Target, a phage protein from Phascolarctobacterium (possibly a single domain of it): MAGLAKEFEQLGCWESATEEENIVIYGMDFEDEKVFIVFTDDMGKTPVDAKASLVAACYSEDDCFYWGKELENFAAWQHMCNEYKPGSSALLHALEVYELPKNKTK

Starting binder, a nanobody (VHH): QVQLQESGGGLVQAGGSLRLSCTASGRTSSIFLTGWFRQAPGKEREFVATVLADGTSTDYADSVKGRFTISRDNAKNTVYLQMNSLKPEDTAVYYCAALGLRRGSPRSLYRYWGQGTQVTVSS

In silico complex, binder last:
């Protein structure tokens, strides 16, 4: 129904529309590093299922893609946000070094 | 804006192989995800495979897992779909799709589509 919008908002993420109807993405700014992260599901669409994989994409302020990350599910992101302050350098680093659990590796 | 050009489709016998290519041009530095979708006559478009632009993760539909491999060549801005052990059920128009930021519209992502390439698998 509403998907994960409130959950992302509670973790300090913003939301943004896409050109495609009914698709919304979420993101977070990292001001000190001058980057931001956007989140989609594994097909590049709105994340709506907390048990499904998330894709995180890191962008420069000039809108150039730097790196991407597959997270096991929403709980993986939530866990990082519970350990590190939203928008902090520590949170960004935790995401950048994140690896899928071994039993979930494709 | 981004343009996608597919190639490599055609007619092949069941059990055969094809490699599809998708080359991106234009503002490609903003693309983070590229993938393949397919649509058979009378059916809805379905997901086939995706790859992150840095190559660090791939994903596949269950129906193609183990038979199809998605890969990329950054130097050529090209994504490939290697299709092995093809079945008549794989017959479809295959579309390349790329997702990236649009210049001038902060925090907005756009999905770009190719024109499609026909794959026909005869029994």
């Amino acid at each position: 129904m509403a998907g994960l919008a409130k959950e992302f908002e509670q973790l300090g993420c913003w939301e943004s529309a896409t050109e495609e109807e009914n698709i919304v993405i979420y993101g977070m700014d990292f001001e000190d590093e001058k980057v931001f992260i956007v989140f989609t599901d594994d097909m590049g669409k709105t994340p709506v299922d907390a048990k499904a994989s998330l894709v995180a994409a890191c962008y420069s302020e000039d809108d150039c893609f730097y790196w991407g990350k597959e997270l096991e599910n929403f709980a993986a992101w939530q866990h990082m946000c519970n350990e590190y302050k939203p928008g902090s350098s520590a949170l960004l680093h935790a995401l950048e070094v994140y690896e899928l659990p071994k039993n979930k590796t494709k | 804006q981004v343009q996608l050009q597919e190639s490599g489709g055609g007619l092949v016998q069941a059990g055969g192989s094809l490699r599809l290519s998708c080359t991106a041009s234009g503002r490609t530095s903003s693309i983070f995800l590229t993938g393949w979708f397919r649509q058979a006559p009378g059916k809805e478009r379905e997901f086939v495979a995706t790859v992150l632009a840095d190559g660090t993760s791939t994903d596949y539909a269950d129906s193609v897992k183990g038979r199809f491999t998605i890969s990329r060549d950054n130097a050529k801005n090209t994504v490939y779909l290697q299709m092995n052990s093809l079945k008549p059920e794989d017959t479809a128009v295959y579309y390349c799709a790329a997702l990236g930021l649009r210049r001038g519209s902060p925090r907005s992502l756009y999905r770009y589509w190719g024109q499609g390439t026909q794959v026909t698998v005869s029994s």

The site spans a hydrophobic strand surface formed by target Trp14, Ile25, Phe36, Val38, Val55, Ala57 and Tyr59. Around it lie Phe65, Met43 and many acidic residues, including Glu19, Glu20, Asp29, Asp42, Asp63 and Glu70. All three binder loops (CDR1 to CDR3) reach the site. Numbering is sequential along each chain rather than by an antibody scheme, and all substitutions are in the binder. Every structure and binding effect here is a computational prediction, not an experimental measurement.

## Trial 1: position 101

Leucine 101 to phenylalanine alters a CDR3 residue lying against target Phe36, Tyr59 and Asp63. For predicted binding, this is neither a gain nor a loss, and the starting design is kept. The ring adds target Ile25 and Val38, and the backbone hydrogen-bonds to Tyr59. Binder Arg107, however, loses its bonds to target Ser16 and Asp29, which may cancel the benefit.

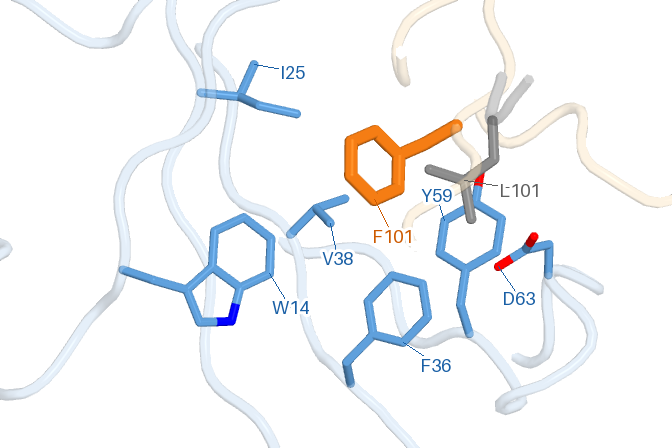
Leucine 101 (gray) to phenylalanine (orange), with target residues in blue, including Ile25, Phe36, Val38 and Tyr59. Throughout, dashed lines are the polar contacts of just the one model drawn; the text counts only contacts that most of the models share.

## Trial 2: positions 31, 110 and 111

The substitutions are isoleucine 31 to methionine, tyrosine 110 to lysine and arginine 111 to tyrosine. In CDR1, Ile31 grazes target Tyr59 and Phe65; in CDR3, Tyr110 rests on target Glu19 and Arg111 forms a salt bridge with Glu20. Applied to the starting design, the set is predicted to disfavor binding and is dropped. Met31 remains peripheral, Lys110 only brushes target Glu20, and Tyr111 meets target Ile23. The lost salt bridge and Glu19 contact are plausible causes.

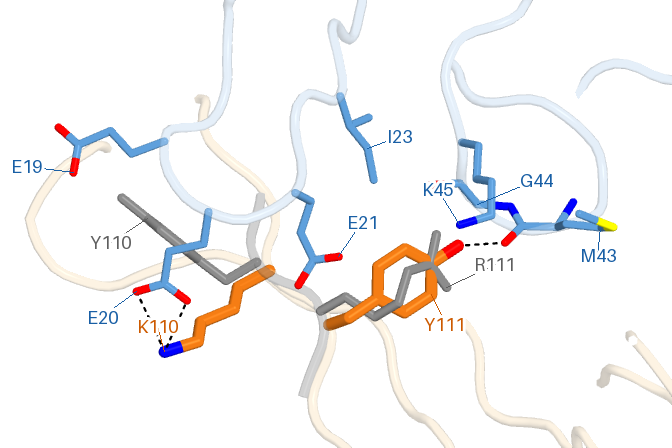
Arginine 111 to tyrosine and tyrosine 110 to lysine, near target Glu19, Glu20 and Ile23.

## Trial 3: positions 101, 104 and 105

Leucine 101 to phenylalanine returns, with glycine 104 to arginine and serine 105 to glutamine, two CDR3 positions lacking stable target contacts. Per the model, the combination probably boosts affinity, and it becomes the best design so far. Phe101 repeats its earlier contacts, Arg104 skims target Asp63, and Gln105 stays free. Binder Arg103 gains target Phe36 and Asp63, although Arg102 and Arg107 lose salt bridges. Since Phe101 alone was neutral, the gain appears to need at least one other substitution, perhaps to reposition the loop.

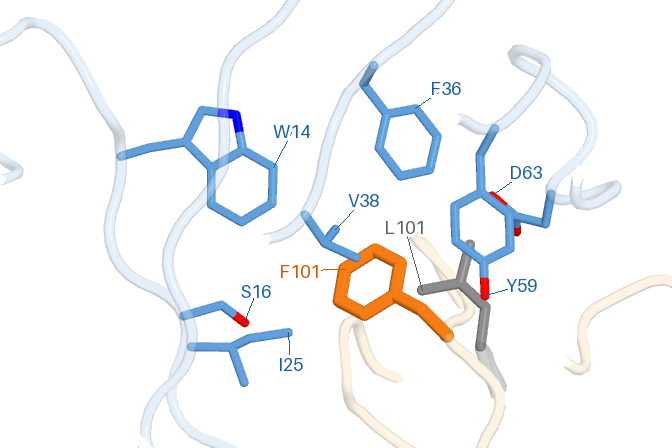
Leucine 101 to phenylalanine, among target Ile25, Phe36, Val38, Tyr59 and Asp63.

## Trial 4: positions 29, 101 and 103

This trial combines serine 29 to alanine, phenylalanine 101 to tryptophan and arginine 103 to isoleucine. Ser29, in CDR1, touches target Cys64 and pairs with the Phe65 backbone. Phe101 covers the hydrophobic patch, and Arg103 contacts target Phe36, Glu61 and Asp63. Relative to the best design so far, the set seems to strongly disfavor complex formation in the model. No reliable binding geometry emerges, so crowding by tryptophan and loss of the arginine are only candidate explanations.

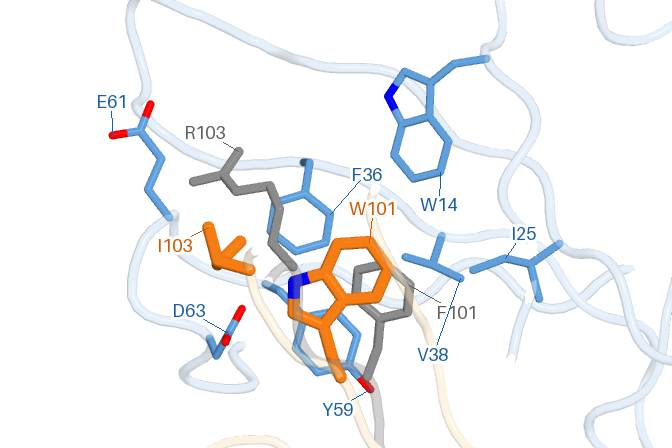
Phenylalanine 101 to tryptophan and arginine 103 to isoleucine, with target Phe36, Tyr59, Glu61 and Asp63.

## Trial 5: positions 31 and 52

Isoleucine 31 to glutamine accompanies leucine 52 to asparagine. Ile31 lightly contacts target Tyr59 and Phe65, while Leu52, in CDR2, lies against target Gly68 and Lys69. Their predicted effect is to weaken binding greatly. The model cannot place this variant with confidence. Both substitutions trade a hydrophobic side chain for a polar amide, possibly undermining nonpolar contacts or loop shape.

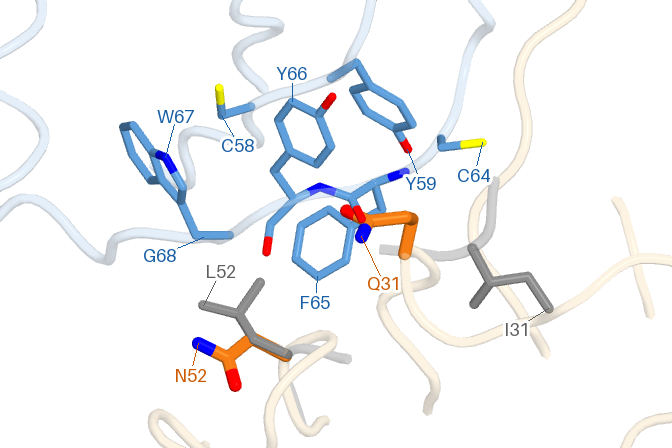
Leucine 52 to asparagine and isoleucine 31 to glutamine, overlaid on the earlier design's pose near target Tyr59, Phe65 and Gly68.

## Trial 6: position 32

Phenylalanine 32 to valine replaces a CDR1 ring that contacts target Thr40, Val55, Ala57, Tyr59 and Phe65. In terms of predicted binding, this is a large step backward from the best design so far. The complex is no longer modelled reliably. Valine is hydrophobic but probably too short to span this surface, which points to Phe32 as an anchor.

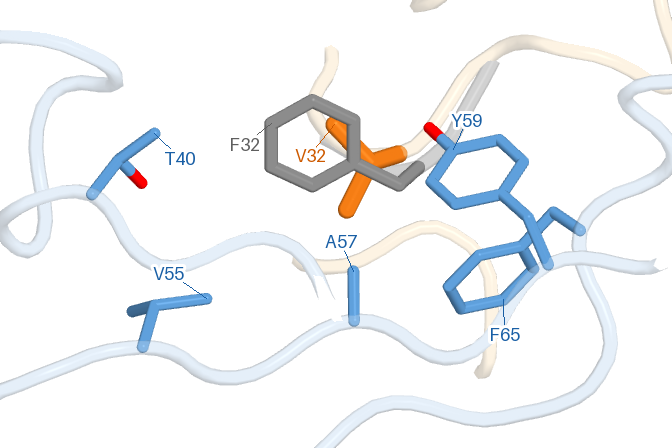
Phenylalanine 32 to valine, with target Thr40, Val55, Ala57, Tyr59 and Phe65.

## Trial 7: position 101

Phenylalanine 101 to proline acts on the residue contacting target Ile25, Phe36, Val38 and Tyr59. Applied to the best design so far, it is expected to disfavor binding. Proline reaches only target Tyr59 and Asp63, and it has no backbone NH to donate. Uncovering the patch and losing the Tyr59 hydrogen bond likely outweigh a restored salt bridge between binder Arg102 and target Glu19.

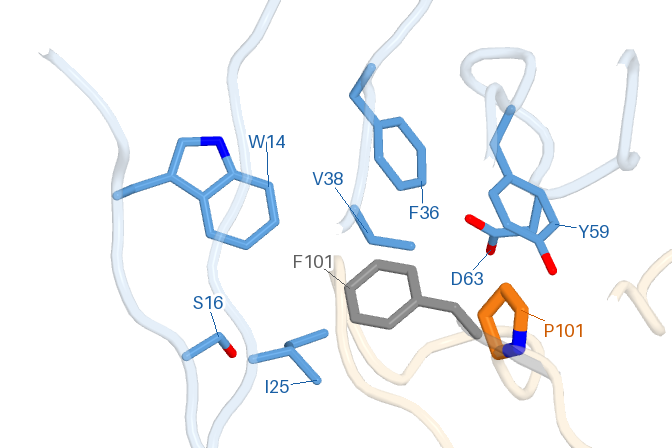
Phenylalanine 101 to proline, beside target Ile25, Phe36, Val38, Tyr59 and Asp63.

## Trial 8: position 99

Leucine 99 to isoleucine changes a CDR3 residue resting on target Gly44. Per the model, it probably raises affinity, and it is carried forward. Ile99 makes only faint contact with target Met43 and Gly44, so the contacts do not explain the gain. Its β-branched side chain might steady the base of the loop.

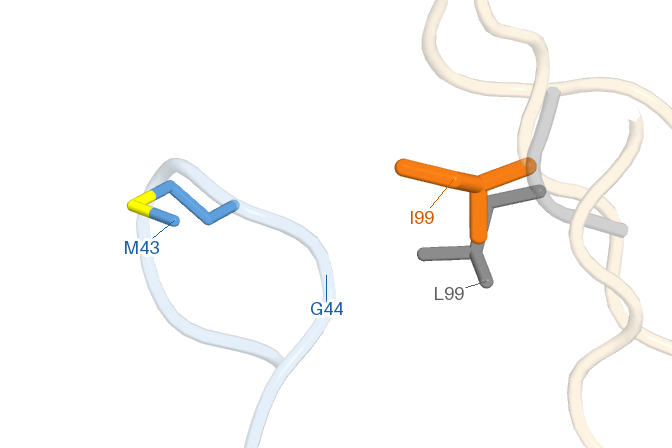
Leucine 99 to isoleucine, next to target Met43 and Gly44.

## Trial 9: positions 101, 103 and 107

Three CDR3 residues change: phenylalanine 101 to histidine, arginine 103 to tyrosine and arginine 107 to asparagine. Phe101 occupies the hydrophobic patch, Arg103 now forms a salt bridge with target Asp29, and Arg107 grazes target Trp14, Ser16 and Ala17. Relative to the best design so far, the set seems to disfavor the modelled complex. Asn107 settles against target Trp14 and Ser16, but His101 loses Ile25 and Tyr103 retains only a slight touch on Asp63. Reduced nonpolar coverage and positive charge may both contribute.

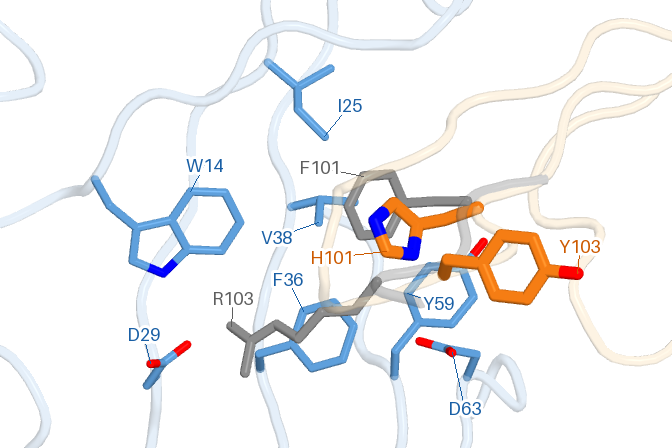
Phenylalanine 101 to histidine and arginine 103 to tyrosine, with target Ile25, Asp29, Phe36 and Asp63.

## Trial 10: positions 101, 103 and 108

Here phenylalanine 101 to leucine joins arginine 103 to methionine and serine 108 to arginine. The first two hold the patch and target Asp29, respectively, while Ser108 hydrogen-bonds to the target Glu19 backbone. Together they are predicted to weaken binding markedly. Leu101 still covers the patch but lacks the Tyr59 hydrogen bond, and Met103 cannot pair with Asp29. A new salt bridge from Arg108 to target Glu19 apparently fails to compensate.

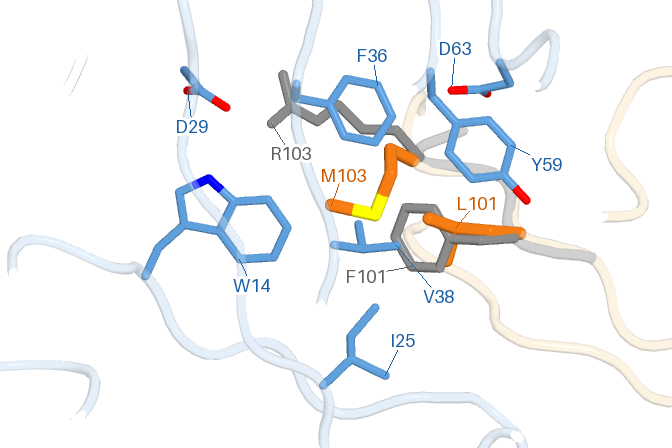
Phenylalanine 101 to leucine and arginine 103 to methionine, with target Trp14, Asp29, Phe36 and Tyr59.

## Trial 11: position 103

Arginine 103 to phenylalanine is made alone, at the residue engaging target Asp29, Phe36 and Asp63. For computed binding, it is a major step backward. The ring keeps the Phe36 contact and adds target Trp14, and the backbone bond to Asp63 survives, but the salt bridge disappears. Charge therefore seems more valuable here than extra hydrophobic contact, consistent with the isoleucine, tyrosine and methionine variants.

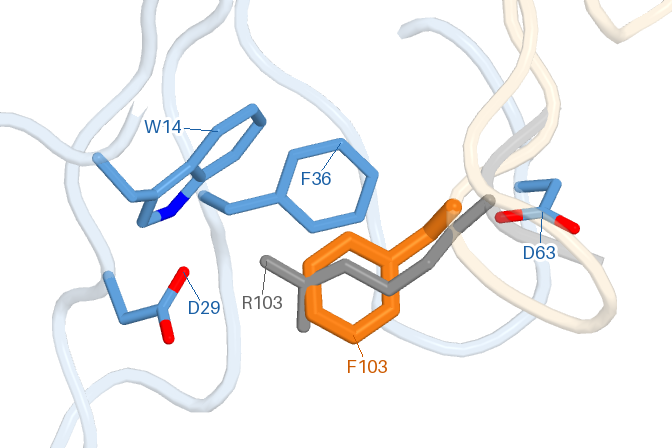
Arginine 103 to phenylalanine, among target Trp14, Asp29, Phe36 and Asp63.

## Trial 12: positions 30, 33 and 103

The substitutions are serine 30 to glycine, leucine 33 to arginine and arginine 103 to lysine. In CDR1, the Ser30 backbone bonds to target Tyr59 and Leu33 lies against target Met43; Arg103 pairs with target Asp29. Applied to the best design so far, the set is predicted to disfavor binding. Gly30 and Lys103 preserve their predecessors' contacts, whereas Arg33 leaves Met43 and binder Phe32 loses target Thr40. This casts suspicion on position 33, without clearing glycine or lysine.

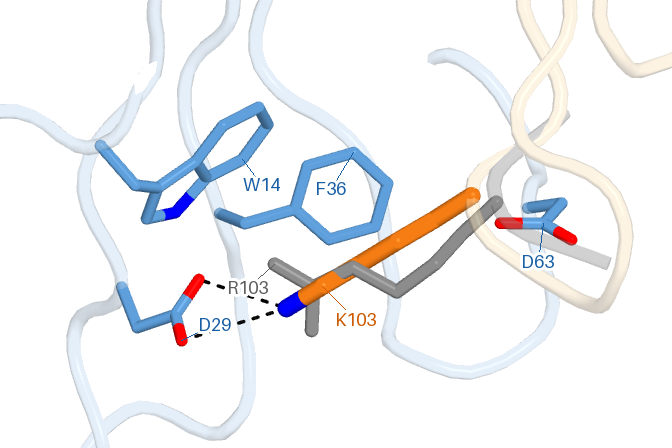
Arginine 103 to lysine, near target Asp29, Phe36 and Asp63.

## Trial 13: position 52

Leucine 52 to tryptophan enlarges the CDR2 residue adjoining target Gly68 and Lys69. Per the model, it probably lowers affinity sharply. Tryptophan additionally reaches target Val55 and Phe65, but binder Ser29, Phe32 and Leu33 lose target Cys64, Thr40 and Met43, respectively. The bulky ring may displace CDR1.

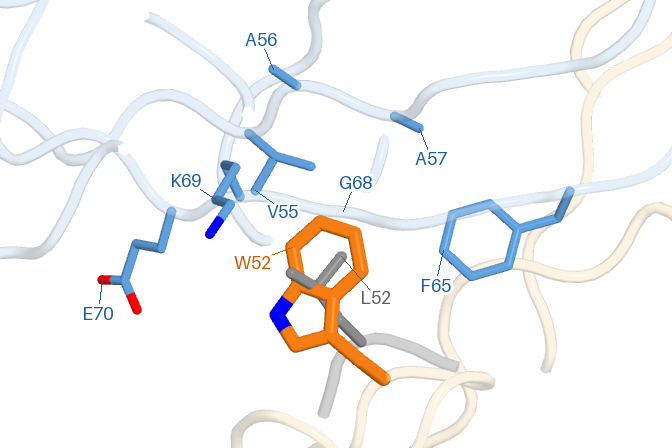
Leucine 52 to tryptophan, with target Val55, Phe65, Gly68 and Lys69.

## Trial 14: position 29

Serine 29 to threonine adds a methyl group to the residue contacting target Cys64 and Phe65. Relative to the best design so far, it seems to leave predicted complex formation unaffected, and serine is retained. Threonine keeps both contacts, probably because the bond to Phe65 involves only backbone atoms.

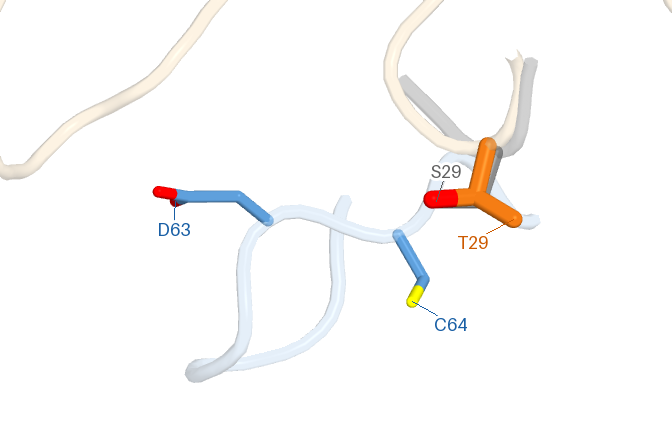
Serine 29 to threonine, beside target Asp63 and Cys64.

## Trial 15: position 106

Proline 106 to asparagine changes a CDR3 residue in marginal contact with target Glu19. Its expected effect is to leave binding about as it is, so proline stays. Asn106 finds no stable partner, and binder Ser108 loses its hydrogen bond to target Glu19. This edge of the interface appears tolerant.

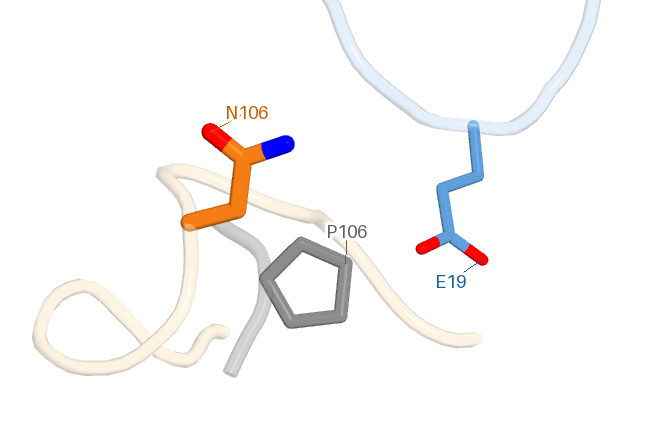
Proline 106 to asparagine, near target Glu19.

## Trial 16: positions 57 and 58

Serine 57 to histidine is paired with threonine 58 to proline in CDR2. Ser57 hydrogen-bonds to target Glu70, and the Thr58 backbone to target Lys106. In terms of predicted binding, the pair improves on the best design so far and is kept. Both hydrogen bonds vanish; His57 instead lies against target Lys69 and Glu70, while Pro58 has no lasting contact. Broader contact or a stiffer loop could be responsible, but neither substitution is tested alone.

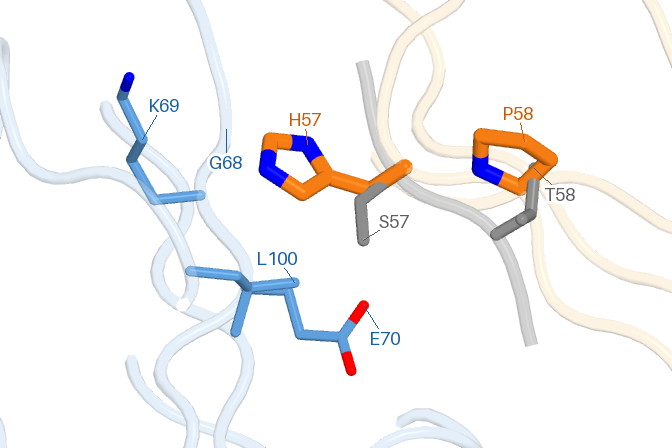
Serine 57 to histidine and threonine 58 to proline, near target Gly68, Lys69 and Glu70.

## Final design and target preferences

The best design overall carries His57, Pro58, Ile99, Phe101, Arg104 and Gln105. It is predicted to bind far better than the starting design, through a confidently modelled interface.

Final sequence: QVQLQESGGGLVQAGGSLRLSCTASGRTSSIFLTGWFRQAPGKEREFVATVLADGTHPDYADSVKGRFTISRDNAKNTVYLQMNSLKPEDTAVYYCAAIGFRRRQPRSLYRYWGQGTQVTVSS

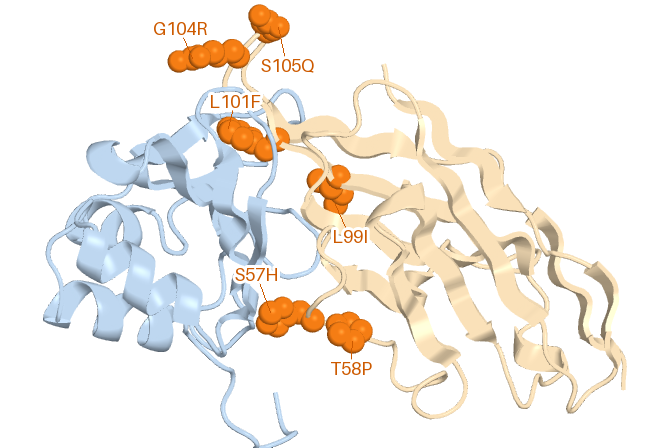
The final complex, with the target pale blue, the binder pale orange and side chains that differ from the start as orange spheres.

The predictions favor two hydrophobic anchors on the target's strands: binder Phe32 over Val55, Ala57, Tyr59 and Phe65, and binder Phe101 over Ile25, Phe36, Val38 and Tyr59. Phe101 is favored in the company of Arg104 and Gln105, since alone it only matches leucine. At the acidic rim, the model prefers binder Arg103 against target Asp29 and, less certainly, binder Arg111 against target Glu20. It also favors leucine at binder position 52, isoleucine at 99 and the His57–Pro58 pair. Binder positions 29 and 30 supply backbone hydrogen bonds, and threonine at 29 or asparagine at 106 is tolerated.

The clearest changes to avoid, by these predictions, are valine at binder position 32, proline at 101, tryptophan at 52 and an uncharged side chain at 103. Additional hydrophobic contact is not expected to help when it costs the salt bridge to target Asp29 or disturbs CDR1.